# A minibinder against a bacterial PAS domain

A methionine on one of the target's strands lay at the centre of the starting interface, with several binder side chains gathered around it. The target was a bacterial PAS domain-containing protein, and the binder was a helical miniprotein of 79 residues. All structures here were modelled, and all effects on binding were computed from those models rather than measured.

Target sequence: MDKPPSLGSVSTLPRRSATPASDYRRMVEAVEDYAIFMLDANGVILSWNRGAQRLKAYEADEIIGRHFSIFYPPELLARRWPEHELAVAVQVGKYEEEGWRLRKDGTRFWASVIITRIDGDQGQVLGFVKVTRDLTERQR

Starting binder: SSRPSVKEYLKLEFKAIAVVIKILAKDSDNEDEVEKAMEKFPPELDDLFSGFDPDNKEDEKKLQKLFFKFVEKIFEILS

Predicted starting complex, target first:
Amino acid sequence: MDKPPSLGSVSTLPRRSATPASDYRRMVEAVEDYAIFMLDANGVILSWNRGAQRLKAYEADEIIGRHFSIFYPPELLARRWPEHELAVAVQVGKYEEEGWRLRKDGTRFWASVIITRIDGDQGQVLGFVKVTRDLTERQR
Amino acid sequence: SSRPSVKEYLKLEFKAIAVVIKILAKDSDNEDEVEKAMEKFPPELDDLFSGFDPDNKEDEKKLQKLFFKFVEKIFEILS
């Protein structure tokens, strides 16, 4: 693993006995319970954590470079919902909702979605970070 | 409509992780302690980015080490 650590992935930094392993492992597991990825300003996927792989079933090398709208059901695409979410995040700084999203195999899951705008040094929109959590086990 | 530069990508990544940490801290009721820890490191990150040469692997290694140290500190609080 030669690349720098990406958002939400600290599992590439094995700890062999320098710190309490149980505390570090619990935090890594909590990150794995969330699908976390970055988007550029146009909604193109820049990173993909372990939780995103587990939830959405795409591997990083097949999804990085794709537009995040691939996770949306056709009825939301027809309403231009991915564009709406980014527009709100640009306007307000954050977008938050619950809604249906798709795994790679086309199955649906009920998701908690938070999209946060990230600014560059001159106040321009540099990109976004999207944090998604599967709520299917919670009573809908 | 251009790709972010290597410097912009790294800044995006660090800021995105700060957002993620705040979200995780809110779920764990450690928000205040995490926020205090995050205030300690932002100036060091900005200083490093101001002098960062993306073609210099030693600068990249310094950024990775500082980033890992920062993330480890935050996750220690969240544990």

The binder's first helix crossed that methionine, Met38, and the target's strand residues Ile118 and Val129, reaching from Asp121 at one end to Tyr34 at the other. Its third helix touched the target's N-terminal region. Each design was made from and compared with the reference, the best design up to that point, initially the starting binder.

## The strand face and Tyr34

The first design combined E13L, A16I and L78V, and was predicted to weaken binding greatly. Binder Glu13 had touched target Ser6 and Met38, Ala16 had rested on Met38 and Val129, and Leu78 had no regular partner. The edited binder could not be placed with confidence. A branched isoleucine may have crowded the space that alanine occupied, but the edits could not be separated, and none was kept.

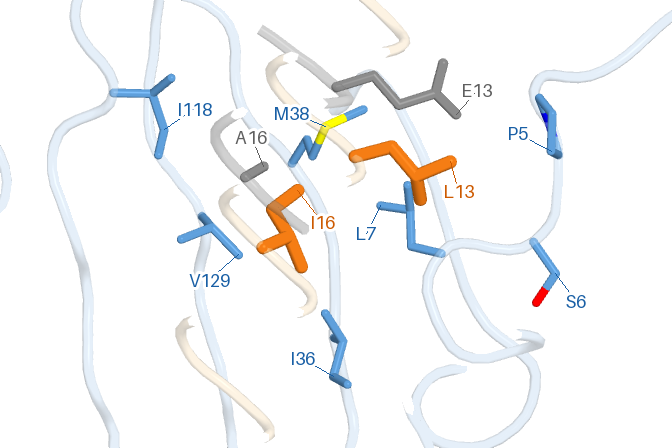
A16I and E13L near target Ser6, Met38 and Val129, with old side chains in gray, new ones in orange and target residues in blue. Dashes in these pictures mark polar contacts in a single prediction; some don't hold up in repeat predictions, and the text doesn't count them.

K11I, L12F and A16S together gave a predicted gain. Binder Phe12 kept the leucine's contacts with target Met38, Ile118, Leu126 and Gly127 and extended to Leu46 and Phe128, suggesting that the larger ring covered this nonpolar patch more fully. Ile11 gave up the lysine's salt bridge to target Asp121 but still lay against it and Leu126, while Ser16 kept the alanine's partners. The binder shifted, bringing its Glu13 from Met38 to target Tyr24. No single edit could be credited, and all three entered the reference.

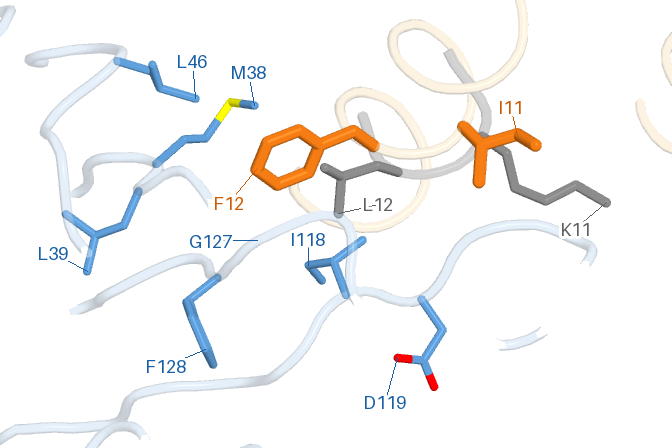
L12F and K11I, with the old binder laid onto the new pose, near target Met38, Leu46, Ile118 and Phe128.

L24T alone brought a large predicted loss. Binder Leu24 had leaned on target Tyr34, and with threonine the model found no reliable placement. The shorter, more polar side chain probably offered the ring less cover, and its branching near the backbone also suits a helix less well. Leucine stayed.

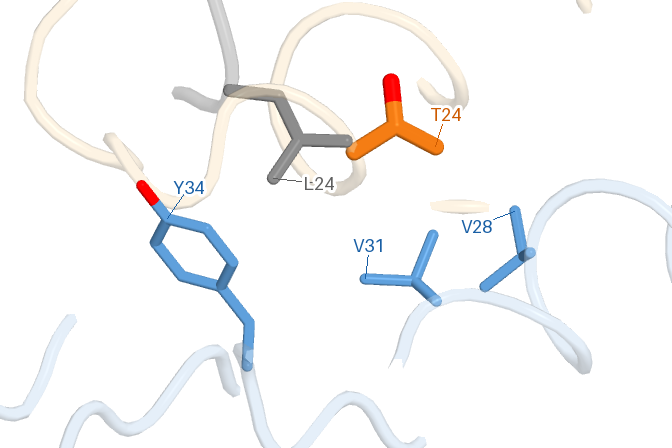
L24T, with the variant laid onto the earlier pose, near target Val28, Val31 and Tyr34.

## The third helix and the target's helix

A design with K7E, L10V and F75L was predicted to weaken binding and was set aside. Binder Lys7 had formed a salt bridge with target Asp121, which a glutamate of like charge could not replace. Leu75 lost the hold that Phe75 had on target Met27, although binder Ile21 met that residue in the shifted pose. Position 10 had no lasting contact either way. The charge reversal, the missing ring or both could have accounted for the loss.

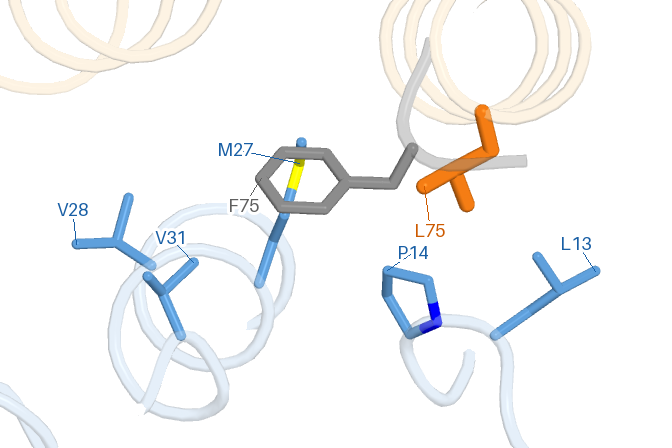
F75L near target Met27, Val28 and Val31.

For E13M, K15T and F68Y, the predicted loss was large. Binder Glu13 had hydrogen-bonded to target Tyr24 and paired with Arg25, whereas Met13 touched Pro5 instead. Thr15 stayed on target Ile118 but lacked the lysine's hydrogen bond to the Asp119 backbone, and Tyr68 lost the phenylalanine's contacts with Asp23 and Tyr24. Binder Phe14 and Phe67 also left Tyr24, suggesting a general retreat from the target's helix. The reference stood.

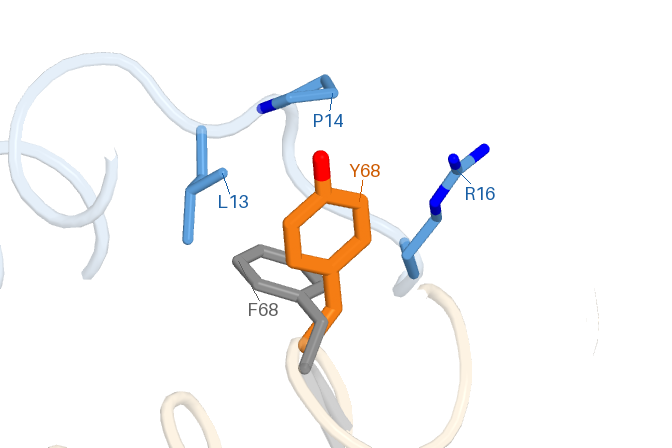
F68Y, with the old binder laid onto the new pose, near target Leu13, Pro14 and Arg16.

Combining V6F, L10N and F67I produced a predicted loss, and the edits were dropped. Binder positions 6 and 10 had no persistent target contact before or after. Ile67 still touched target Tyr24, as Phe67 had, while binder Glu13 no longer packed against it. An aromatic ring may have been the better partner for that tyrosine, though the contacts gave no firm explanation.

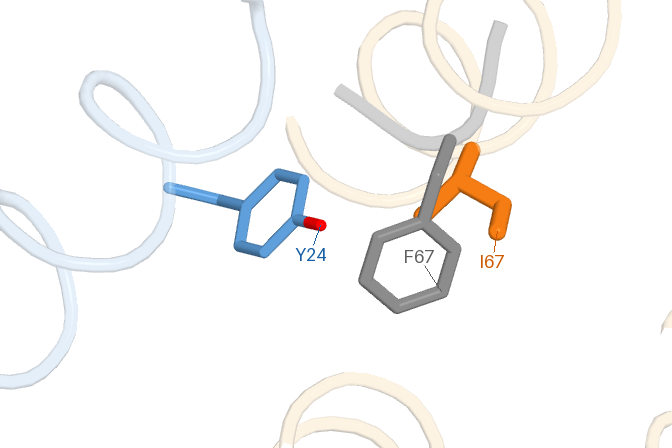
F67I beside target Tyr24.

I17T left predicted binding about the same. Binder Ile17 had lain against target Tyr24 and Val28, and the threonine only grazed Val28, while binder Glu72 picked up target Met27. Either the isoleucine's contacts contributed little or the new one offset them. Ile17 was retained.

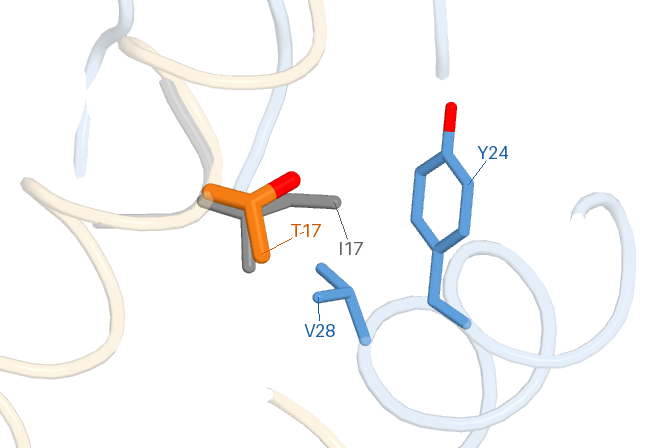
I17T beside target Tyr24 and Val28.

## The Asp121 loop and the strands beside it

E8N also made no appreciable difference to predicted binding. Binder Asn8 remained on target Leu126 but lost the glutamate's hydrogen bond to Gln124. A bond at the rim competes with water, which may be why it proved dispensable. The reference kept Glu8.

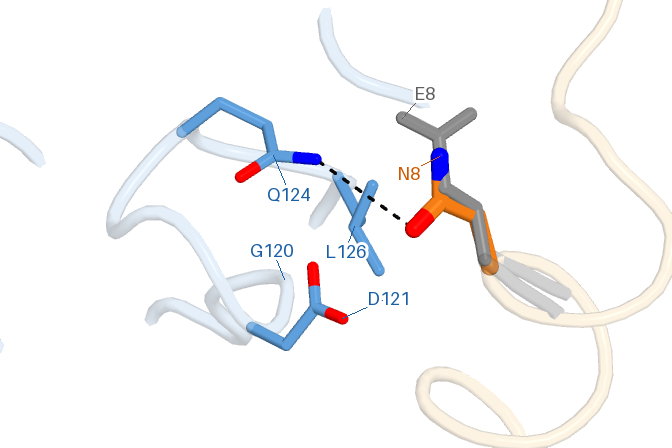
E8N, with the old binder laid onto the new pose, near target Asp121, Gln124 and Leu126.

S16N was predicted to weaken binding sharply and was not kept. Binder Asn16 had the same partners as serine, target Met38 and Val129, while binder Phe14 lost target Tyr24. The likely difficulty was fitting a larger, polar amide against a close nonpolar surface. A shortage of room would also fit the earlier loss with the design containing A16I.

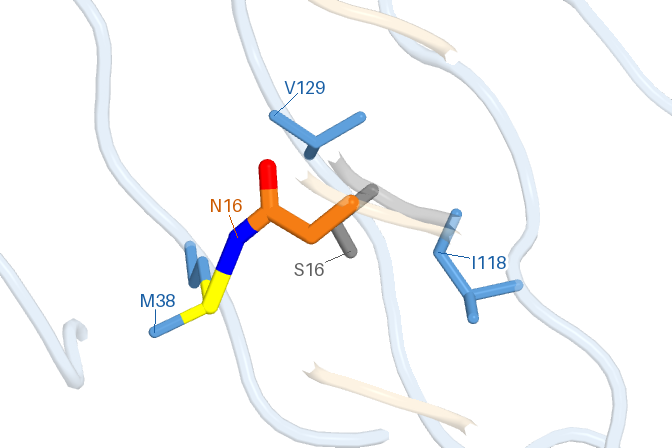
S16N against target Met38, Ile118 and Val129.

K15R, P43S and F67Y were together predicted to strengthen binding greatly. Binder Arg15 kept the lysine's contact with target Ile118 and hydrogen-bonded to the backbone of Gly120 as well as Asp119. Arginine's broad, donor-rich tip is well suited to neighbouring backbone carbonyls. Tyr67 stayed against target Tyr24 and added a hydrogen bond to its backbone, while position 43 remained away from the interface. The added bonds plausibly helped, although no edit was isolated. This design became the reference.

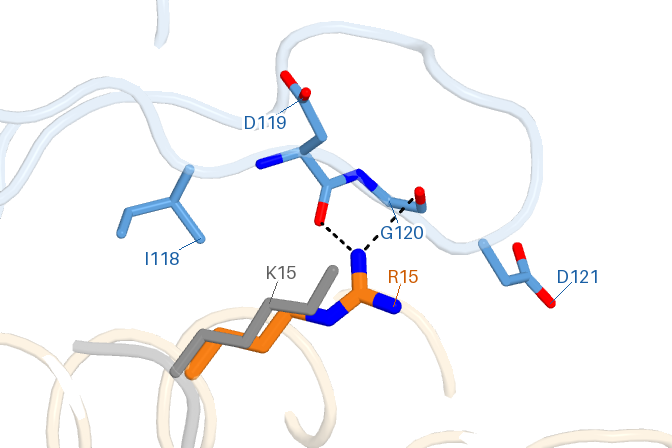
K15R near target Ile118, Asp119, Gly120 and Asp121.

With F12H, predicted binding was essentially unchanged. Binder His12 kept target Met38, Ile118, Leu126 and Gly127, lost Leu46, and exchanged packing on Phe128 for a hydrogen bond to its backbone. The pose moved, bringing binder Glu13 and Ser16 onto Met38. The patch apparently accepted a smaller, polar ring that could find a bonding partner. Phe12 remained in the reference.

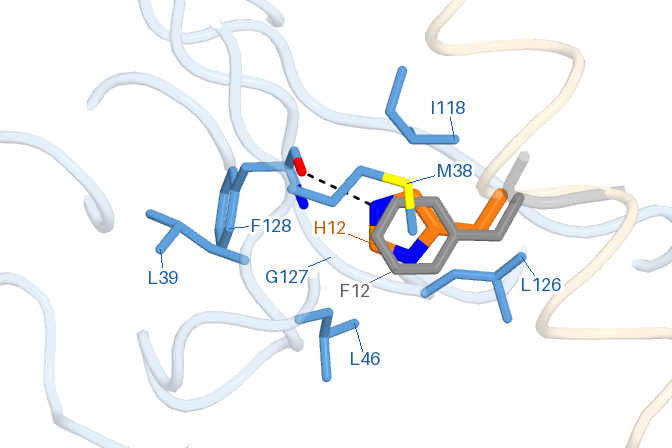
F12H among target Met38, Leu46, Ile118, Leu126 and Phe128.

## Around Tyr24, Arg25 and Tyr34

Y67R gave a predicted loss. Binder Tyr67 had both packed against target Tyr24 and bonded to its backbone, whereas the arginine settled on no target residue in the shifted pose. As with the design containing F67I, the result suggested a preference for an aromatic ring here. Tyrosine was kept.

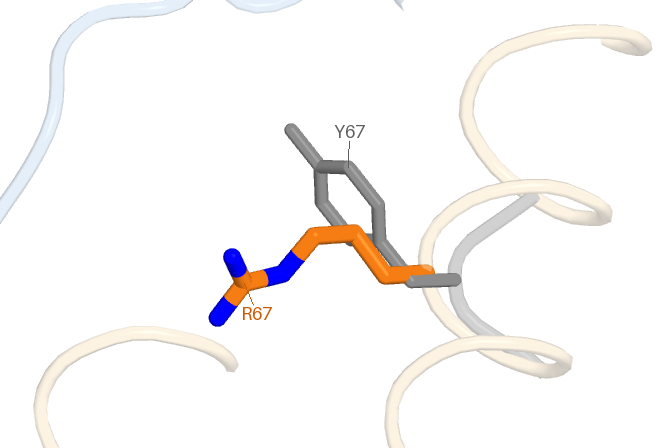
Y67R, with the old binder laid onto the new pose and no target residue near enough to be drawn.

A large predicted loss followed E13W, V19I and I74M. Binder Trp13 gave up the glutamate's contacts with target Tyr24 and Arg25 for Leu7, Val10 and Met38. Ile19 added target Ile118 to the valine's Thr116 and Val129, and position 74 stayed out of contact. The binder moved, and its Ser16 left Val129 for Met38. The added bulk may have displaced the first helix, despite the new contacts it made. None of these edits was carried forward.

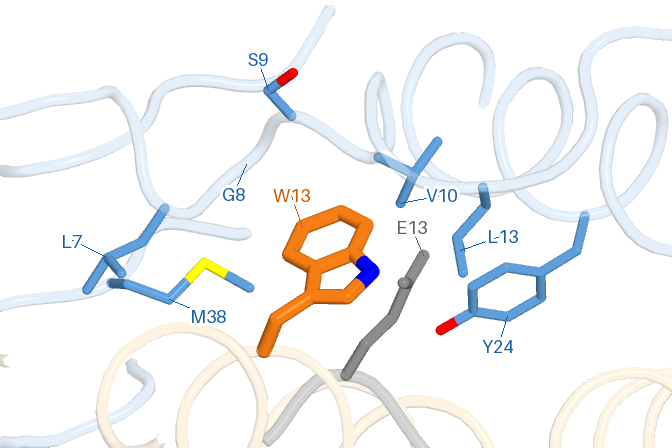
E13W near target Leu7, Val10, Tyr24 and Met38.

Y9A was predicted to weaken binding and was discarded. Binder Tyr9 had rested on target Leu13, but alanine had no stable partner, and the pose changed. A long side chain here seemed to help steady this end of the binder against the target's N-terminal region.

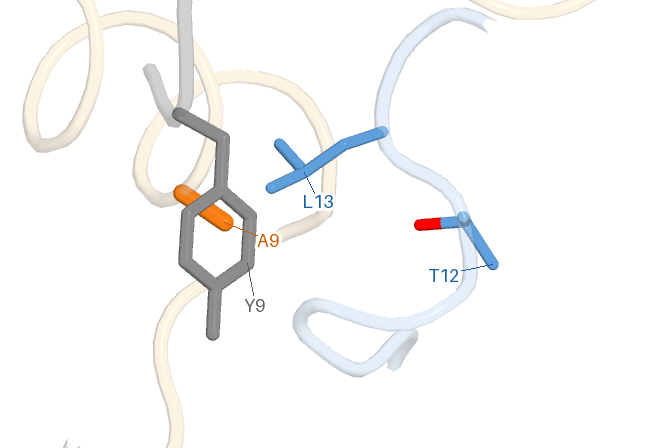
Y9A near target Thr12 and Leu13.

E13L on its own gave a predicted gain and entered the reference. Binder Leu13 lost the salt bridge to target Arg25 but packed against both Arg25 and Tyr24. Nearby, binder Tyr9 gained a hydrogen bond to Arg25, Leu10 reached Tyr24, and Phe75 reached target Val28. Leucine probably suited the tyrosine ring and the arginine's hydrocarbon stem better than a charged group did. The same edit had been part of the first design's large predicted loss, so its companions or the different starting pose had presumably mattered there.

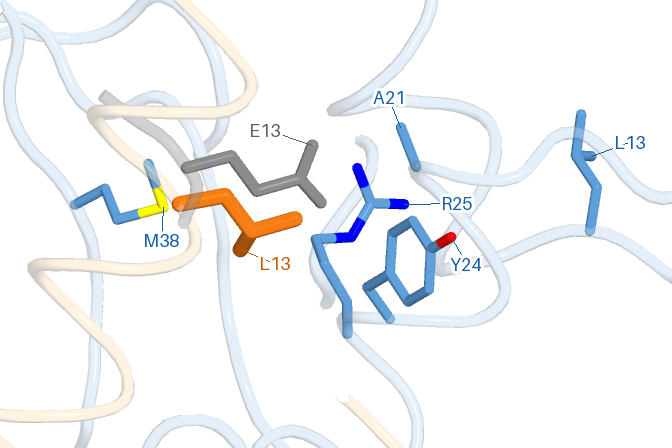
E13L near target Ala21, Tyr24, Arg25 and Met38.

Y9S, L24T and D47A were jointly predicted to weaken binding and were not adopted. Binder Ser9 lost the tyrosine's hydrogen bond to target Arg25, Thr24 still touched target Tyr34, and position 47 had no target partner either way. As the pose shifted, binder Leu10 and Leu63 left target Tyr24, and binder Leu13 left Arg25. Shortening position 9 and placing threonine at 24 had each given a predicted loss before, so both may have contributed.

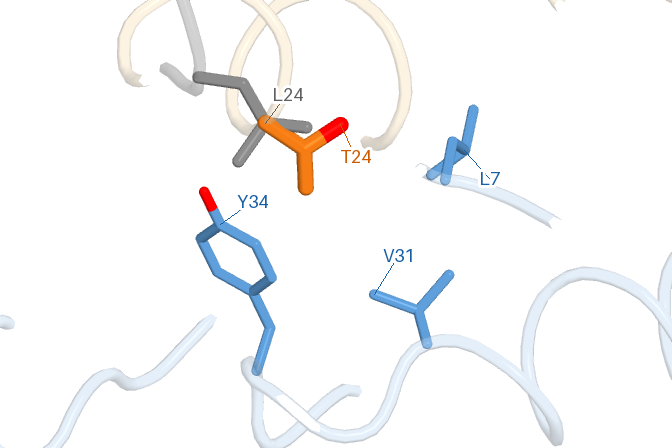
L24T near target Leu7, Val31 and Tyr34.

## The whole interface

The best design carried K11I, L12F, E13L, K15R, A16S, P43S and F67Y. It had a confidently modelled interface and was predicted to bind far more strongly than the starting binder.

Final binder: SSRPSVKEYLIFLFRSIAVVIKILAKDSDNEDEVEKAMEKFPSELDDLFSGFDPDNKEDEKKLQKLYFKFVEKIFEILS

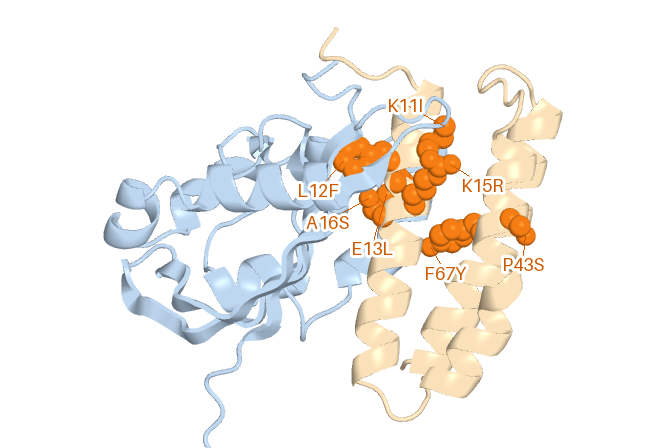
The final complex, with the target in pale blue, the binder in pale orange and side chains that differ from the start as orange spheres.

On the target's strands, the predictions favored a ring at binder position 12, either phenylalanine or histidine, over Met38, Ile118 and Leu126. They favored a small residue at 16, facing Val129, and leucine at 24, against Tyr34. Arginine at 15 suited the backbone of target Asp119 and Gly120, although its benefit was seen only alongside other edits.

On the target's helix, they favored surrounding Tyr24 with nonpolar and aromatic side chains, notably binder Leu13 and Tyr67, and keeping binder Tyr9 within reach of Arg25. Binder Phe75 on target Met27 and Lys7 beside target Asp121 also appeared worth keeping, though they were only changed together. Binder positions 8 and 17 tolerated the small polar replacements tried.

The predictions disfavored a larger side chain at binder position 16, threonine at 24, a short residue at 9 and loss of the ring at 67. Methionine and tryptophan at 13 appeared only in combinations with large predicted losses, leaving leucine the best-supported choice there.